# Fitting a helical minibinder to a ribonucleotide reductase stimulatory protein

A methionine sits among aspartates on a helix of our target, a greasy side chain in acidic company. Together with nearby loops, it forms part of the site addressed here by a 77-residue minibinder. The target is the ribonucleotide reductase stimulatory protein from Bacillota. Every structure and outcome that follows is a computer prediction, with nothing measured at the bench.

Target sequence: MKIAFYSITGQTKRFIKKTELQAYEISDTDPDYEMGAPYVLVVPAYDDDMMDAVIDFLNYKSNAQNLVGVAGGGNRNFNDLYIHTAKDIARGLNVPVIFDFEFNGTDSDVKNFRKVVEQLESKQSRYRQSNIL

Starting binder: NQIQRTERAITLFQELMVTLAGMKQRAKRDLAQTSDGGERAALIAAIKMNHDDFHVVKRKVKSAKKVLARLRAAAAQ

Each trial alters the parent, meaning the best design so far, and is judged against it.

## The first helix and its neighbours

Binder L16, on the first helix, rests against target Y46. What happens when L16R puts a charge there? Predicted affinity falls. The variant cannot be placed reliably on the target, so we can only infer that a long, charged side chain suits this spot less well than a compact hydrocarbon.

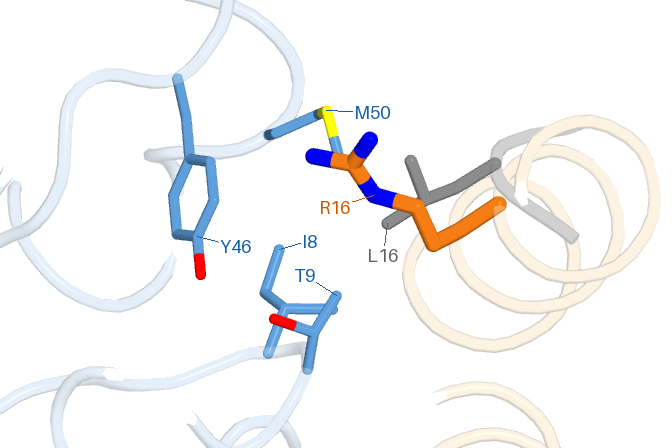
Binder L16R near target I8, T9, Y46 and M50, with the old side chain in gray, the new one in orange and target residues in blue. Here and below, any dashes link polar atoms that lie close in one sampled model; the description keeps to bonds found in a majority of the models.

Binder L12 lies against target D49 and M50, while V57, on the binder's second helix, meets target T9. How do L12K and V57S fare together? The pair underperforms in silico and yields no dependable pose. Lysine might seem a match for D49, but both substitutions give up nonpolar surface, and either could be responsible.

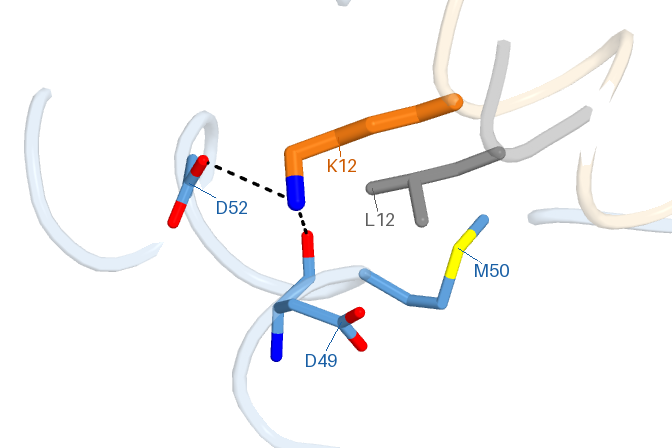
Binder L12K beside target D49, M50 and D52.

Near the start of the first helix, binder Q2 only grazes target T29 and D30. What would you expect of Q2R? The modelled interface improves, and this variant becomes the parent. The arginine hydrogen-bonds to the backbone of T29, lies against D30 and forms a salt bridge with it. Its reach and positive charge probably suit this acidic loop.

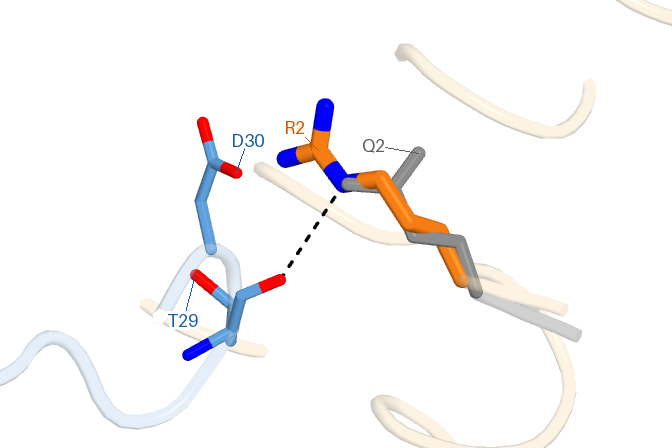
Binder Q2R with target T29 and D30.

Binder R5 leans on target P31 and makes a salt bridge with D56, and in this parent binder L16 contacts target M50. What follows from R5N with L16M? Predicted affinity falls sharply, leaving the binder's position uncertain. Short, neutral asparagine cannot keep a salt bridge, which is a plausible cause, although the more flexible methionine may share the blame.

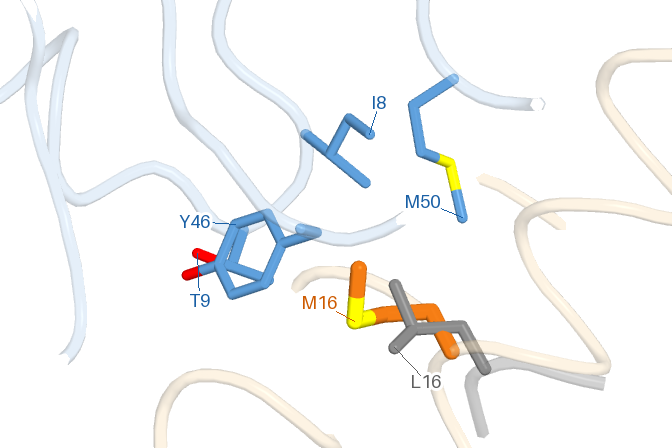
Binder L16M among target I8, T9, Y46 and M50.

Suppose R5K keeps the charge facing target P31 and D56, while V67T adds a hydroxyl where the binder's second helix touches target T29. Which way does this trial go? It is predicted to destabilize the complex. With no trustworthy contacts to inspect, this trial alone cannot separate the change of basic side chain from the added polarity at position 67.

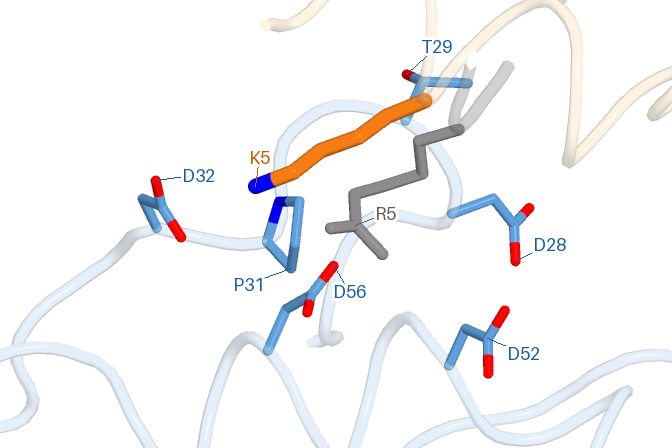
Binder R5K with target residues including P31, D52 and D56.

## Salt bridges on both helices

Binder R8 forms a salt bridge with target D52. What does trimming it to a methyl group, R8A, do? The modelled interface deteriorates, and no clear arrangement emerges. Because this substitution comes alone, the loss belongs to position 8, most likely because alanine leaves the aspartate without its positive partner.

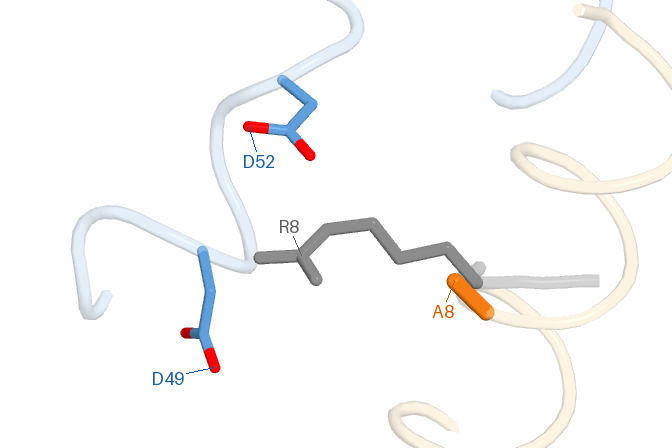
Binder R8A opposite target D49 and D52.

Binder R2 holds target T29 and D30, and binder R5 reaches target P31 and D56. What if R2S and R5K come together? The variant underperforms in silico by a wide margin, and its placement is unreliable. Serine is probably too short to reach the loop as arginine does, though the paired substitutions prevent a firm assignment.

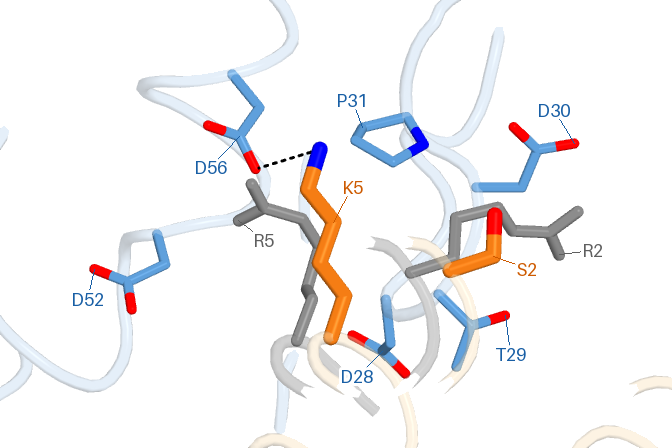
Binder R2S and R5K near target T29, D30, P31 and D56.

On the second helix, binder K60 hydrogen-bonds to the backbone of target S7, lies along I8 and D28, and pairs its charge with D28. How does the target receive K60W? Predicted affinity drops steeply, with no credible pose. Tryptophan offers plenty of surface, but its rigid, neutral ring presumably cannot replace a slender chain with a charged tip.

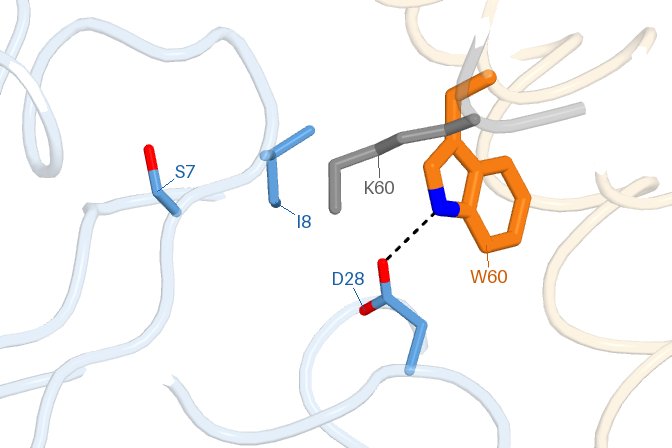
Binder K60W beside target S7, I8 and D28.

Return to binder R5, which touches target P31 and pairs with D56, and binder R8, which pairs with target D52. What comes of R5K with R8K? Predicted affinity rises, and both lysines pass into the parent. Each keeps its salt bridge, although position 5 no longer rests on P31. Positive charge appears to matter more here than arginine's particular shape. The contacts do not explain the gain itself, and neither substitution can be credited alone.

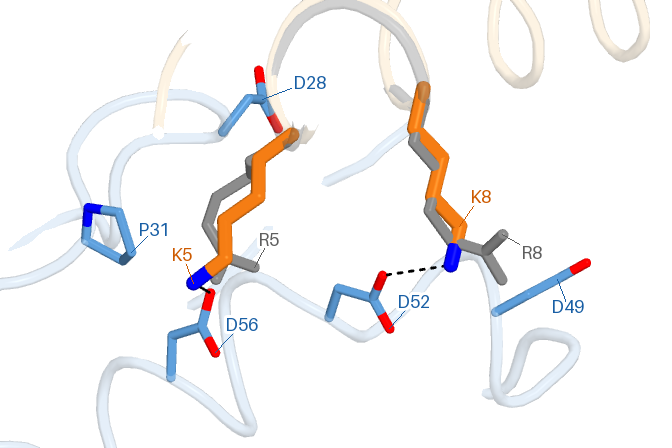
Binder R5K and R8K with target P31, D49, D52 and D56.

## Along the face of the first helix

Binder K8 now pairs with target D52, while binder L16 just brushes target I8, T9 and M50. What do two aromatic rings, K8Y and L16Y, bring? The modelled interface deteriorates badly, and the binder finds no well-defined seat. Lost charge at position 8, excess bulk at position 16, or both could account for it.

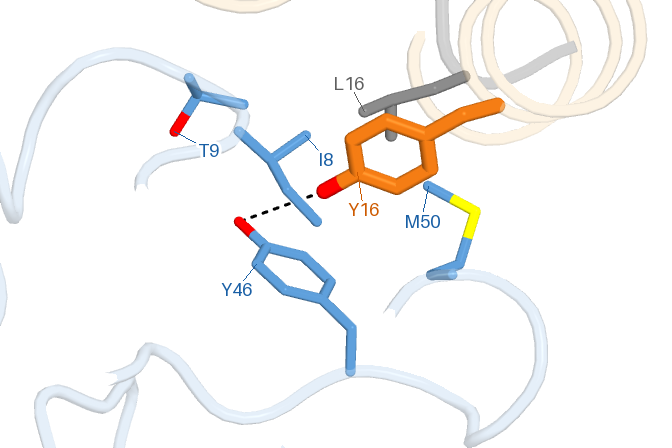
Binder L16Y near target I8, T9, Y46 and M50.

Binder R2 still engages the backbone of target T29 and the carboxylate of D30. What is the effect of R2A on its own? It is predicted to destabilize the complex severely. No reliable contacts can be read, but glutamine, alanine and, less directly, serine now suggest the same thing: this loop favors a long, basic side chain.

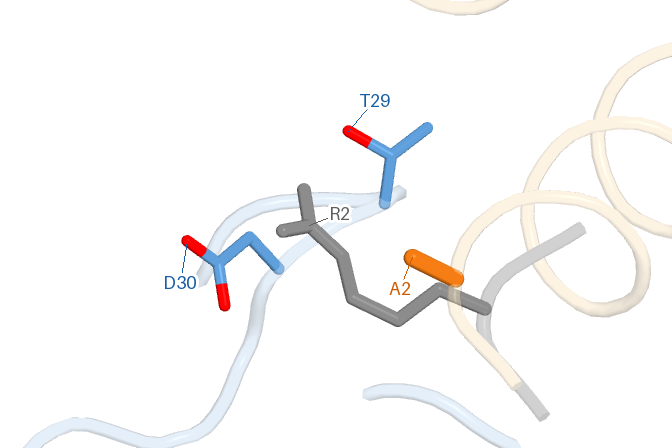
Binder R2A next to target T29 and D30.

Binder F13 sits against both target D28 and M50, one acidic and one nonpolar. Where does F13K leave us? Predicted affinity ends up far below the parent's, and the pose is unresolved. The ring probably supplies broad packing that lysine cannot match. A nearby aspartate is therefore not enough to make a position suitable for a positive charge.

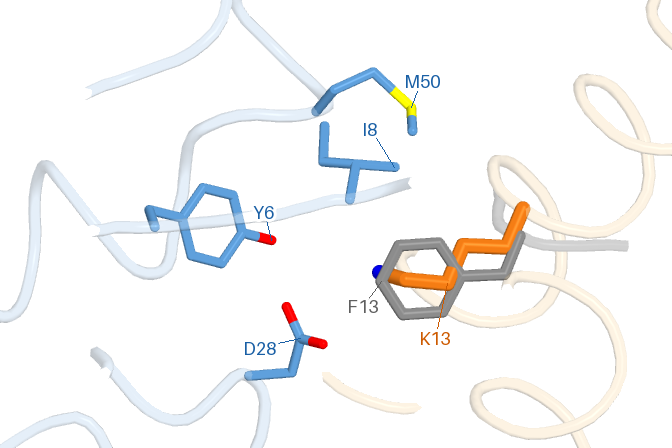
Binder F13K among target Y6, I8, D28 and M50.

## The second helix and the target's loops

Binder D53 contacts target T9, hydrogen-bonds to Q11 and forms a salt bridge with R14. What happens when D53G removes the side chain? The variant greatly outperforms the parent in silico and takes its place. Glycine itself hardly meets T9, but binder V56 now packs against target G10, and binder V57 against target I8. Elsewhere, binder R2 loses its packing and salt bridge with target D30, and binder T6 leaves target T29.

One reasonable inference is that the aspartate holds the helix off the loop, and that removing it permits a closer fit. Stripping water from a carboxylate is also costly, so its polar contacts may be worth less than they appear.

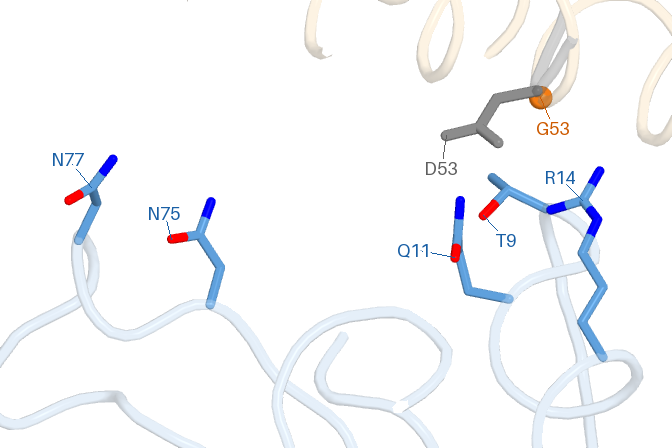
Binder D53G with target residues including T9, Q11 and R14.

Farther along that helix, binder V67 rests on target T29. How does the larger side chain of V67Y fare? Predicted affinity falls a long way. Tyrosine still touches T29, but the contact between binder V56 and target G10 disappears. The ring may shift the helix enough to disturb packing several turns away.

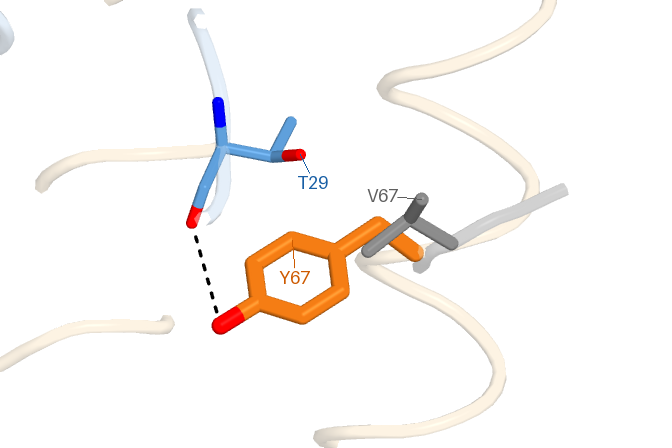
Binder V67Y against target T29.

## The target's acidic helix

Binder K5 makes a salt bridge with target D56. What does a neutral amide, K5N, do in its place? The modelled interface deteriorates markedly. Asparagine only skims D56, and the salt bridge is gone. This single substitution supports what the earlier pairing of R5N with L16M could only suggest, that position 5 needs both reach and positive charge.

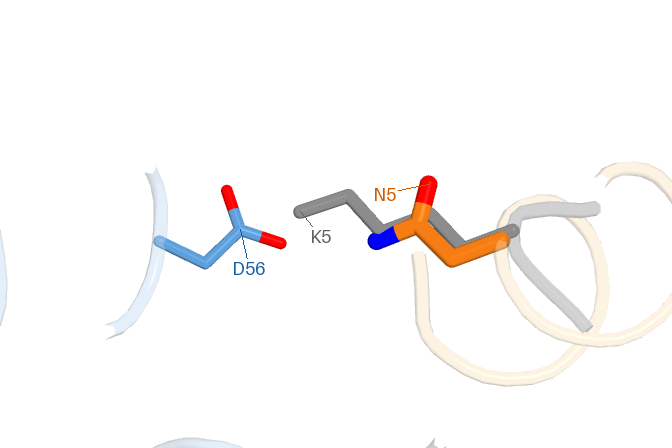
Binder K5N facing target D56.

One turn along, binder K8 pairs with target D52. What about K8Y, this time with binder L16 left alone? It underperforms in silico, so the lysine stays. Tyrosine lies against target D49 and hydrogen-bonds to it, but the bridge to D52 is lost, as is the contact of binder M49 with target Q11. The new hydrogen bond apparently does not repay those losses.

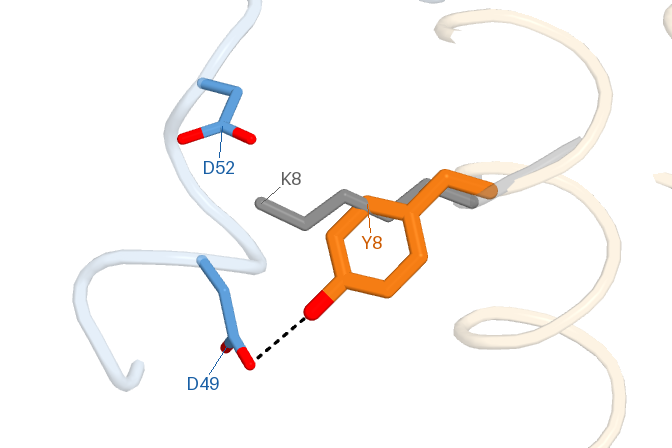
Binder K8Y beside target D49 and D52.

## The interface as a whole

The best design in the series carries Q2R, R5K, R8K and D53G. It far outperforms the starting binder in silico, and its interface is predicted with confidence.

Final binder: NRIQKTEKAITLFQELMVTLAGMKQRAKRDLAQTSDGGERAALIAAIKMNHDGFHVVKRKVKSAKKVLARLRAAAAQ

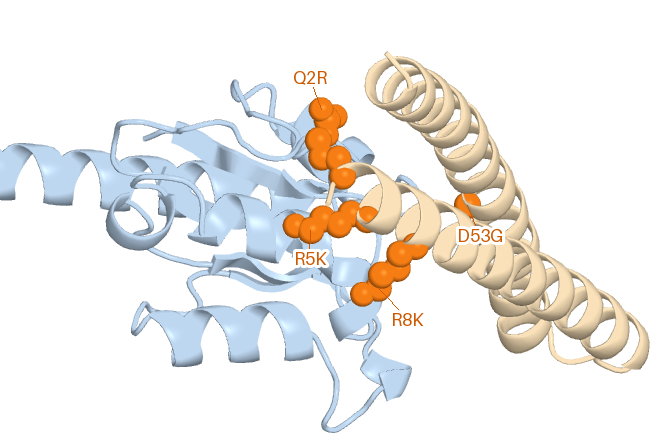
The whole final complex, with the target in pale blue, the binder in pale orange and the side chains that differ from the start as orange spheres.

So what does this target want from a binder? The predictions favor long, basic side chains facing its aspartates: binder K5 opposite target D56, K8 opposite D52, and K60 opposite D28, where it also reaches the backbone of target S7. They favor arginine at binder position 2 as well, although in the final model it keeps only its hydrogen bond to the backbone of target T29.

Among these charges, the predictions favor nonpolar packing. Binder L12 and F13 cover target M50, and binder M49 meets target Q11 and F103, though no trial varies that position. Binder V56 and V57 lie along the target loop from I8 to G10, apparently helped by glycine at binder position 53, and a compact V67 suits target T29. Leucine remains the preferred residue at binder position 16, despite its light contact.

The changes to avoid, by these predictions, are neutralizing the binder's basic positions, putting charge into its hydrophobic face, and placing large rings at positions 60 or 67. At position 53, leaving room for the target's loop appears to be worth more than a hydrogen bond and a salt bridge together.